Scientist: The target is the lactose phosphotransferase system repressor from Lactobacillales.

Target sequence: MIKNVRLNKIIDIVKLNGGNMTTSEIASTLGVSEVTIRRDLKELEAQGKIKREHGGATSIESPKRIEFSTDEKMLLNIDKKEIIGKKLGNLIPNNSTIFLGAGTTLLLSIPYLANKHLTFITNSYPAFQFLLKYDTRVILTAGELYKKTGEFLGKIAEKSFEDINIDYALCSTNGISENKVTTSNSQQGSLQSTAMSCSNKKIIVADTSKIGTLDVITFSTLDEFDLLVSDDDWNENIKRKYSRYIEIK

Starting nanobody, numbered sequentially: QVQLQESGGGSVQPGGSLTLSCAASGYFFNLYIMGWFRQAPGKENEGVAAIIVLDGNTTYADSVKGRFTISRDNAKDTVYLRMNSLKPEDTAIYYCASLDLAKIFSSKEYYWGQGTQVTVSS

This is the structural model for those sequences.
Amino acid sequence: MIKNVRLNKIIDIVKLNGGNMTTSEIASTLGVSEVTIRRDLKELEAQGKIKREHGGATSIESPKRIEFSTDEKMLLNIDKKEIIGKKLGNLIPNNSTIFLGAGTTLLLSIPYLANKHLTFITNSYPAFQFLLKYDTRVILTAGELYKKTGEFLGKIAEKSFEDINIDYALCSTNGISENKVTTSNSQQGSLQSTAMSCSNKKIIVADTSKIGTLDVITFSTLDEFDLLVSDDDWNENIKRKYSRYIEIK
Amino acid sequence: QVQLQESGGGSVQPGGSLTLSCAASGYFFNLYIMGWFRQAPGKENEGVAAIIVLDGNTTYADSVKGRFTISRDNAKDTVYLRMNSLKPEDTAIYYCASLDLAKIFSSKEYYWGQGTQVTVSS
């Protein structure tokens, strides 16, 4: 394929494929080597015709961008989850082995953990997929997929923790009321309890919207954890009440 | 690769109903916030509704609250916008958009579909 024709095809296929493609995807689509594509992308970026990102290319004619400040109310509690992620990044020592539980709070903590040379163990397929975007060591449990949440659950998933030593278990919850830590079904609770049994330190994460709420299954109590990591949006009296059960960060 | 395909647009009288759908292909659907945005002629883009696919949490613009419902079907990698009690001011091009949760704290850029026209007129 003649170089000028190939360069134009790269621009076109990236645009037609949603404005972003990896080098490997481009090479496969055009039937040329990845070395050739990397060289072509360098030249196209120098010409201002494409943007190079994370092992691939982004179209200069990318989809329309929306100013996020007008849409922030559409994003539920994302700011609280970012605060939790930052706190976990400060708490977890580099080179630790951690269990990363399921749920949006722990999922969104990954950007603050990913550059600490951690070993991640998770039963969450969404968390595993998210971690593939980073240079991390990740172990996904076996088990039966619970499609509603993307979790691997059941005895096969729990057996994946045999002979694994974990420094920190990072657990999620749907609600904490008094000393009760709750979730939507017993298998979710059992999986996290199994991960906790293999762990030196046990951390429960919950933003303040989870405080004072119950889900149908109590799987643990606050005294089984070493620490509650939350955001900073506490009512002072409520925080004092819960500090009787557990250290709050 | 990754594509967003809207459908279900059309013309209705005031008070009518439409359901828009947005099929996502090539995405890891659970890793996205999916939303609907609209642009009326001569106006800025307006966020209409959004859903965090992983946990099902939704949000709505005040102008559509109580009339519109966003929902998801994870088996089909599809989100829906059910629009009831439509008004002339709901006339717009409606865009499906997706936001990668991996980028939420560094860049809050949505990827957009091509849009589908909704017209509400007597």

Colleague: Every structure and binding effect discussed here is a computed prediction, not a measurement.

Scientist: The first trial puts glutamine in place of the binder's Asn30 (CDR1), tyrosine in place of Ile52 (CDR2) and glutamine in place of Tyr110 (CDR3). The originals only graze the target, at Pro126, Leu76/Ile78/Thr104 and Lys64/Leu75 respectively. Does this compromise predicted binding?

Colleague: Yes, it does. The pose shifts, with Gln30 hydrogen-bonding to the target's Lys147 backbone, Tyr52 meeting its Lys81 and Thr104, and Gln110 its Phe68. These contacts don't explain the loss.

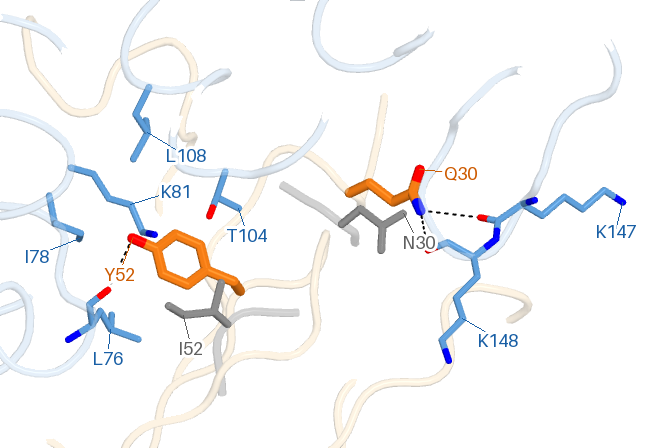
Tyrosine in place of Ile52 and glutamine in place of Asn30 near target Lys81, Thr104 and Lys147, with old side chains gray, new ones orange and target residues blue. Only one of the repeated predictions is pictured each time, with dashes for its possible hydrogen bonds; the text counts only contacts that most of the models share.

Scientist: Does tyrosine in place of Asn30, which brushes the target's Pro126, represent a predicted improvement?

Colleague: Yes, and it becomes the template, the design that further substitutions build on. Tyr30 lies against the target's Pro126, Lys147, Thr149 and Gly150 and hydrogen-bonds to the Lys147 backbone. Its broad ring probably covers loop surface that asparagine cannot reach.

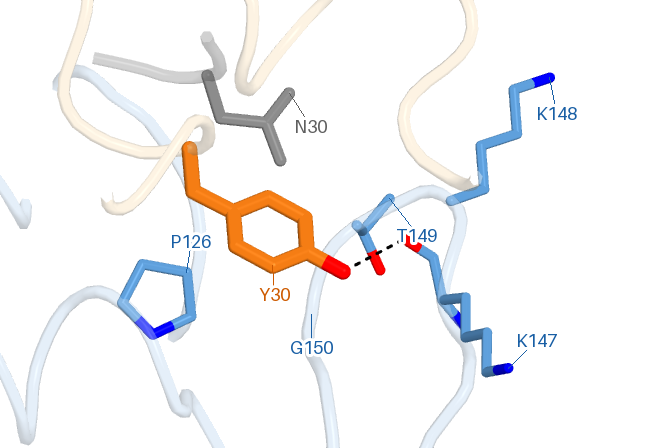
Tyrosine in place of Asn30, with target Pro126 and Lys147 through Gly150.

Scientist: Next is serine in place of Tyr30, the residue making those contacts. True or false: variant and template are predicted to bind about equally?

Colleague: False; the variant is far worse. The pose moves, and Ser30 only skims the target's Pro126. A hydroxyl on so short a side chain apparently cannot stand in for tyrosine.

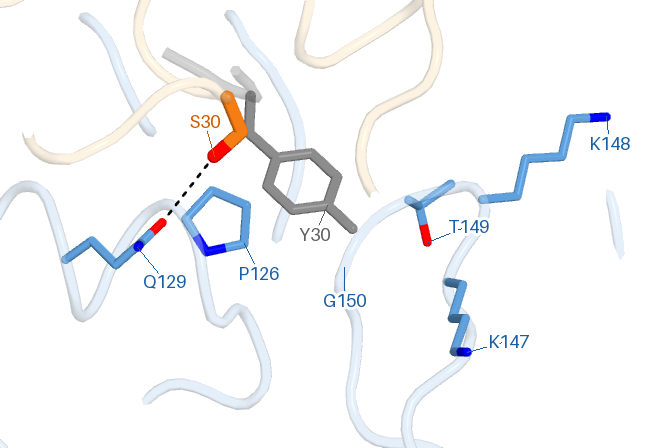
Serine in place of Tyr30, with target Pro126 and Lys147 through Gly150.

Scientist: Take valine in place of Ile52, tyrosine in place of Leu99 and serine in place of Glu109. Ile52 contacts the target's Leu76 and Thr104. In CDR3, Leu99 grazes its Lys73, and Glu109 forms a salt bridge with its Arg65, near the like-charged Glu67. Would switching improve our predicted hit?

Colleague: No, it's a setback. In a shifted pose, Val52 meets the target's Leu75 and Leu76, and Tyr99 its Phe68. The salt bridge goes, as does packing by the binder's Phe28 and Leu101. Any of these changes could contribute.

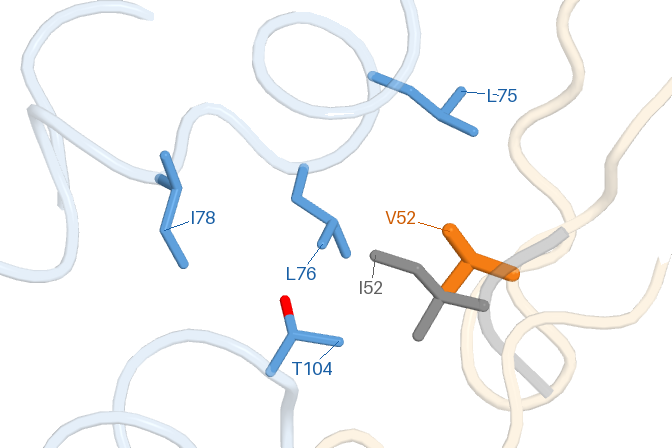
Valine in place of Ile52, with target Leu75, Leu76 and Thr104.

Scientist: In CDR3, Phe105 rests against the target's helical Ile78, Glu82, Leu108 and Tyr112. Does leucine in its place compromise predicted binding?

Colleague: Yes. Leu105 keeps Glu82 and Tyr112 but loses Ile78 and Leu108. Being hydrophobic seems insufficient here; the larger ring probably bridges the patch.

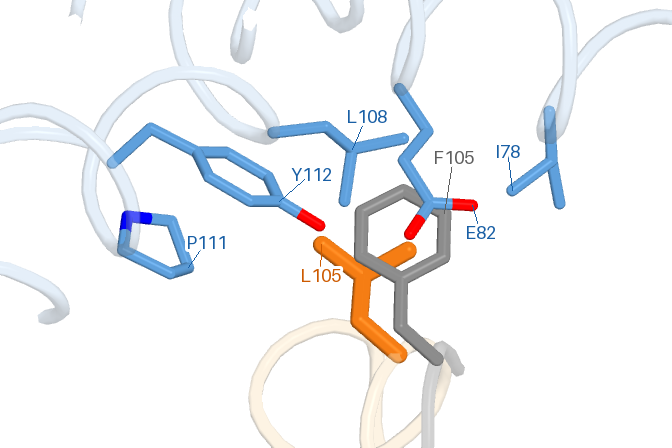
Leucine in place of Phe105, with target Ile78, Glu82, Leu108 and Tyr112.

Scientist: Does alanine in place of Leu99, which hardly reaches the target's Lys73, improve predicted binding?

Colleague: No, it's a regression. Ala99 has no stable target contact. So little is lost directly that leucine may instead be supporting CDR3's shape.

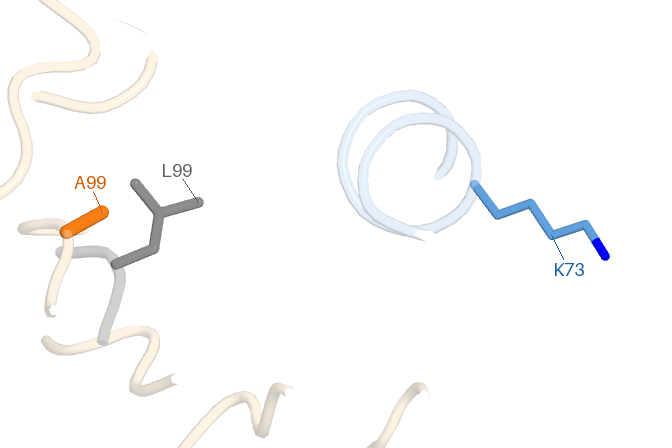
Alanine in place of Leu99, with target Lys73.

Scientist: Now isoleucine in place of Tyr30 and, in CDR2, asparagine in place of Asp55 and lysine in place of Asn57. Tyr30 holds the target's Pro126 and Lys147 loop, Asp55 hydrogen-bonds to its Thr104, and Asn57 grazes its Leu76. Is it true that predicted binding stays about equal?

Colleague: No, it's far worse, and the pose shifts. Lys57 gains a hydrogen bond to the target's Leu75 backbone, but Ile30 keeps only Pro126 and Asn55 loses the Thr104 bond. Those losses together probably outweigh the gain.

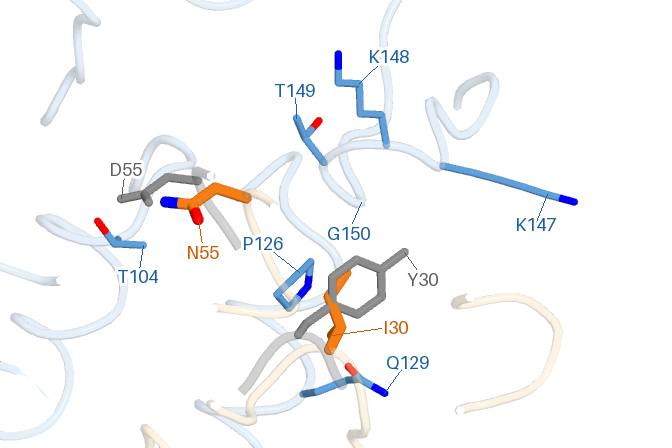
Isoleucine in place of Tyr30 and asparagine in place of Asp55, with target Thr104, Pro126 and Lys147.

Scientist: Tyr110 now leans on the target's Phe68. Would isoleucine in its place improve our predicted hit?

Colleague: No, that's a setback. Ile110 still meets Phe68, so the contacts offer no clear explanation.

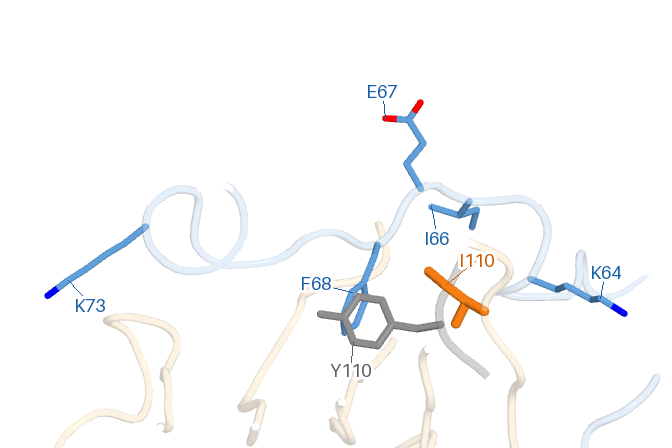
Isoleucine in place of Tyr110, with target Phe68 and its neighbors.

Scientist: Gly35, in CDR1, has no lasting target contact. Does serine in its place compromise predicted binding?

Colleague: No, it's an improvement, and the new template. Ser35 makes no lasting contact either, but the pose shifts. The binder's Thr59 meets the target's Lys73, and backbone hydrogen bonds link binder Tyr60 and Ala61 to target Lys73 and Thr70. Binder Phe37 leaves target Phe68. Serine presumably acts indirectly, by changing how the nanobody sits.

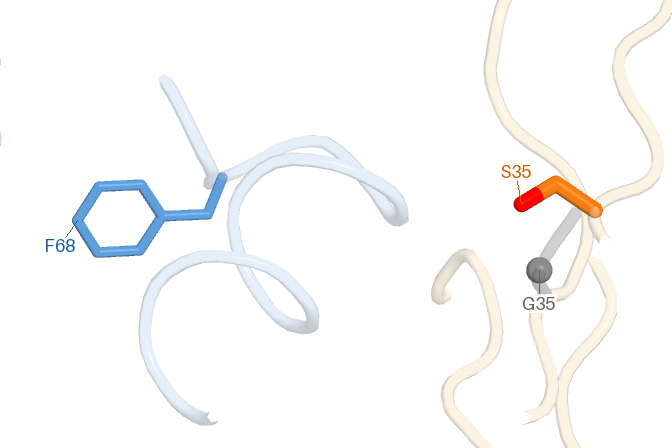
Serine in place of Gly35, with target Phe68.

Scientist: Consider leucine in place of Phe29 (CDR1), proline in place of Val53 (CDR2) and isoleucine in place of Ala102 (CDR3). Only Ala102 steadily contacts the target, at Phe130 and Lys133. Is this a predicted improvement?

Colleague: Yes, and all three carry forward. Ile102 meets the same pair, Pro53 brushes the target's Lys148, and Leu29 stays out of contact. Binder Leu54 also gains target Thr104. Isoleucine may fill more space and proline may stiffen CDR2, but no contribution is isolated.

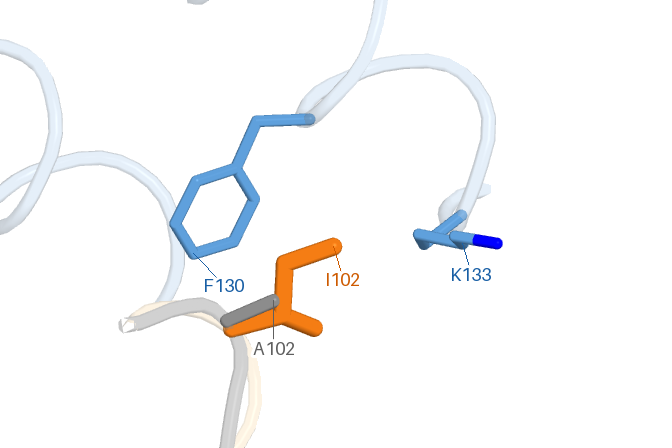
Isoleucine in place of Ala102, with target Phe130 and Lys133.

Scientist: Next come leucine in place of Phe28, valine in place of Tyr30 and serine in place of Asp55. Phe28, in CDR1, covers the target's Tyr125, Pro126 and Gln129; the others hold its Lys147 loop and Thr104. True or false: predicted binding is about equal?

Colleague: False; it's far worse. No reliable pose emerges, so new contacts can't be described. Shrinking three contacting side chains together may remove too much support.

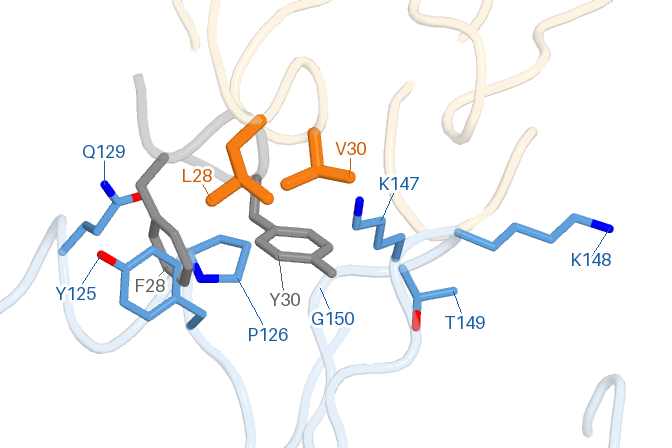
Valine in place of Tyr30 and leucine in place of Phe28, with target Tyr125, Pro126, Gln129 and Lys147.

Scientist: What about methionine in place of Leu31, leucine in place of Asp55 and tryptophan in place of Phe105? Leu31, in CDR1, contacts the target's Leu107, Pro126 and Phe130, Asp55 bonds to its Thr104, and Phe105 spans its Ile78 patch. Would switching improve our predicted hit?

Colleague: No, it's a large setback, with no trustworthy pose. Leucine's side chain cannot hydrogen-bond, and tryptophan might crowd the patch, but the cause is unresolved.

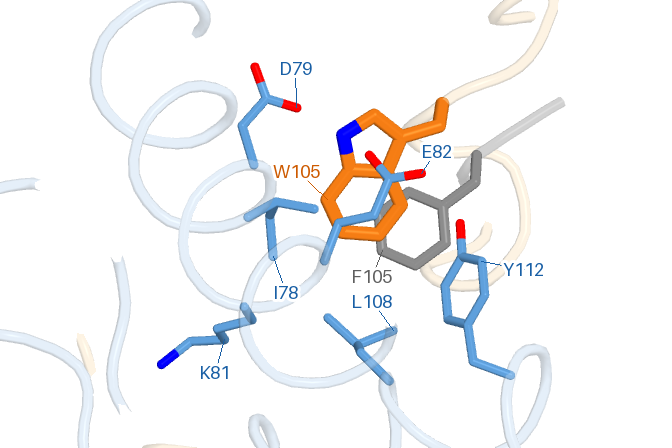
Tryptophan in place of Phe105, with the variant laid onto the template's pose beside target Ile78, Glu82, Leu108 and Tyr112.

Scientist: In this template Tyr110 just grazes the target's Asp71. Does aspartate in its place compromise predicted binding?

Colleague: Yes, severely. Asp110 forms a salt bridge with the target's Arg65, but in a shifted pose where the binder's Ile33 and Ile52 lose target Met74. The charge pair apparently cannot repay the lost packing.

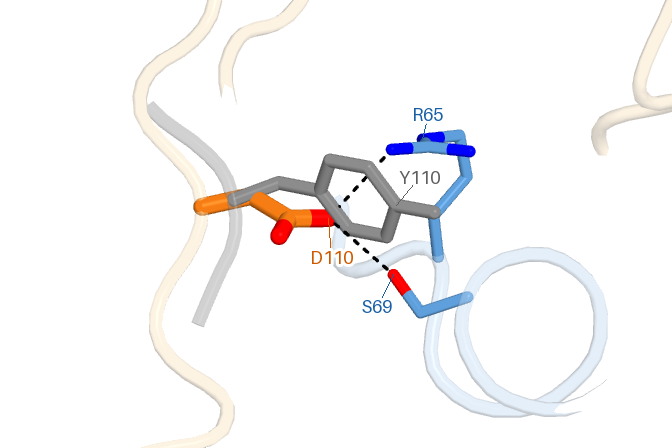
Aspartate in place of Tyr110, with the old binder laid onto the new pose beside target Arg65 and Ser69.

Scientist: Take asparagine in place of Tyr30, valine in place of Pro53 and phenylalanine in place of Asp55. The originals respectively hold the target's Lys147 loop, brush its Lys148 and bond to its Thr104. Is that a predicted improvement?

Colleague: No, a large regression. Phe55 settles against the target's Gly103, Thr104 and Leu107, but the pose moves and Asn30 and Val53 have no stable contact. The binder's Phe28 and Leu31 lose packing too, suggesting that CDR1 loosens.

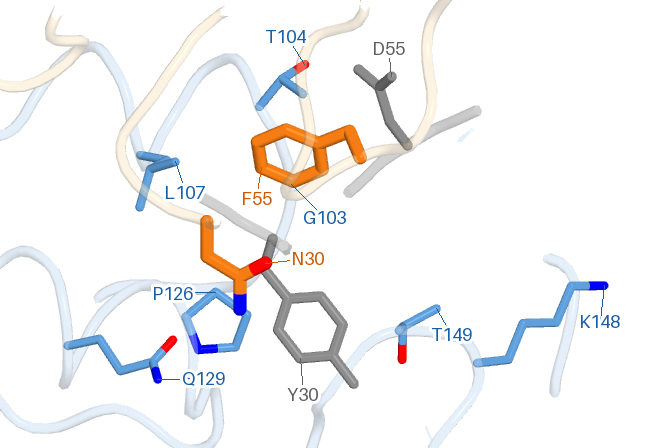
Asparagine in place of Tyr30 and phenylalanine in place of Asp55, with target Gly103, Thr104, Leu107 and Pro126.

Scientist: Now proline in place of Ile33 (CDR1), with phenylalanine in place of Leu99 and threonine in place of Leu101 (CDR3). Ile33 contacts the target's Met74 and Ile78, Leu99 skims its Leu75, and Leu101 meets its Leu108. True or false: predicted binding is about equal?

Colleague: False; it's much worse, and no dependable pose is found. Proline could distort the backbone and threonine weaken hydrophobic packing, though neither is tested alone.

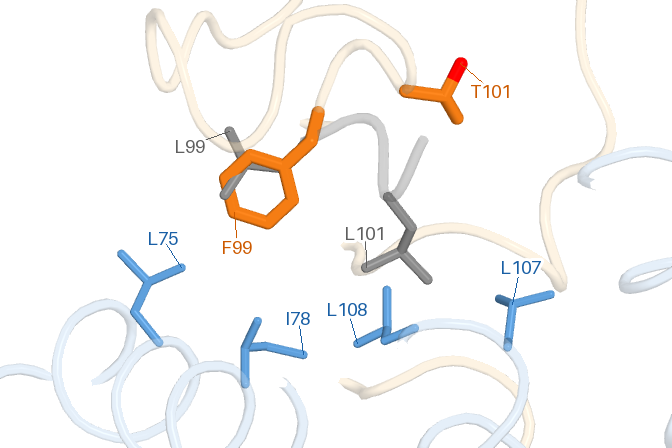
Threonine in place of Leu101 and phenylalanine in place of Leu99, with the variant laid onto the template's pose beside target Leu75 and Leu108.

Scientist: Would asparagine alone in place of Tyr30, which holds the target's Pro126 and Lys147 loop, improve our predicted hit?

Colleague: No, it's a setback. Asn30 keeps Pro126 but loses Thr149, Gly150 and the Lys147 hydrogen bond. Tyrosine's reach seems to matter in this template too.

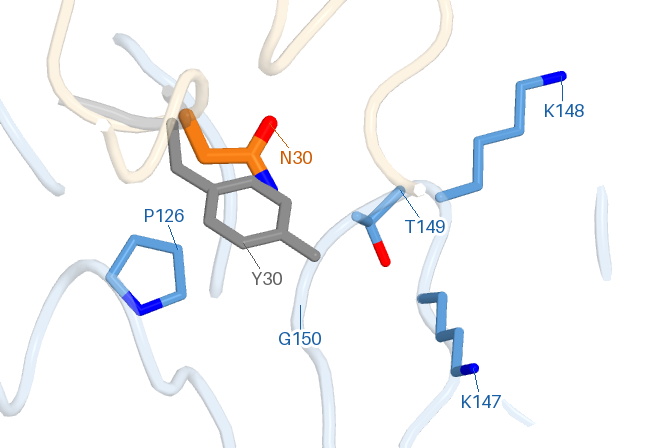
Asparagine in place of Tyr30, with target Pro126 and Lys147 through Gly150.

Scientist: Which design comes out best?

Colleague: The one carrying Leu29, Tyr30, Ser35, Pro53 and Ile102, which has a confident modelled interface and is predicted to bind far better than the start.

Its sequence is: QVQLQESGGGSVQPGGSLTLSCAASGYFLYLYIMSWFRQAPGKENEGVAAIIPLDGNTTYADSVKGRFTISRDNAKDTVYLRMNSLKPEDTAIYYCASLDLIKIFSSKEYYWGQGTQVTVSS

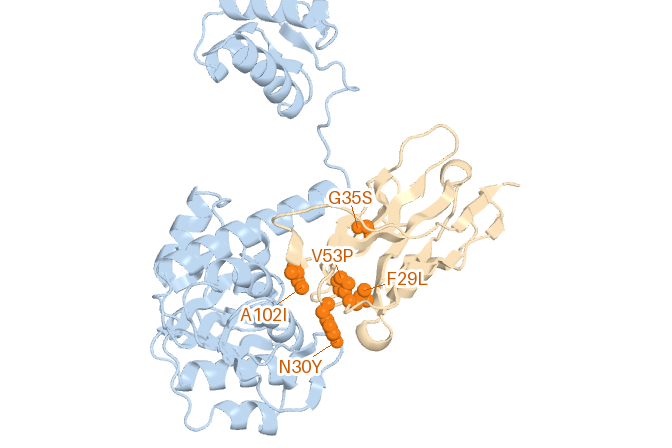
The whole final complex, with the target pale blue, the binder pale orange and side chains that differ from the start as orange spheres.

Scientist: What does this target want from a binder?

Colleague: The predictions favor broad hydrophobic coverage with well-placed hydrogen bonds. Single substitutions support tyrosine at binder position 30, reaching the target's Pro126 and Lys147 loop, and phenylalanine at 105, bridging its Ile78 and Leu108. They also favor Ser35, Leu99 and Tyr110, despite little direct contact.

The binder's Phe28, Leu31, Ile33, Ile52, Leu54, Leu101 and Ile102 supply further nonpolar packing. Its Asp55 bonds to target Thr104, and its residues 59 to 62 make polar contacts with target Thr70 and Lys73. Every variant replacing Asp55 fares far worse, though each carries other substitutions.

The predictions argue against shrinking the aromatics at 30 and 105, placing aspartate at 110, or accepting a new contact at the cost of established packing.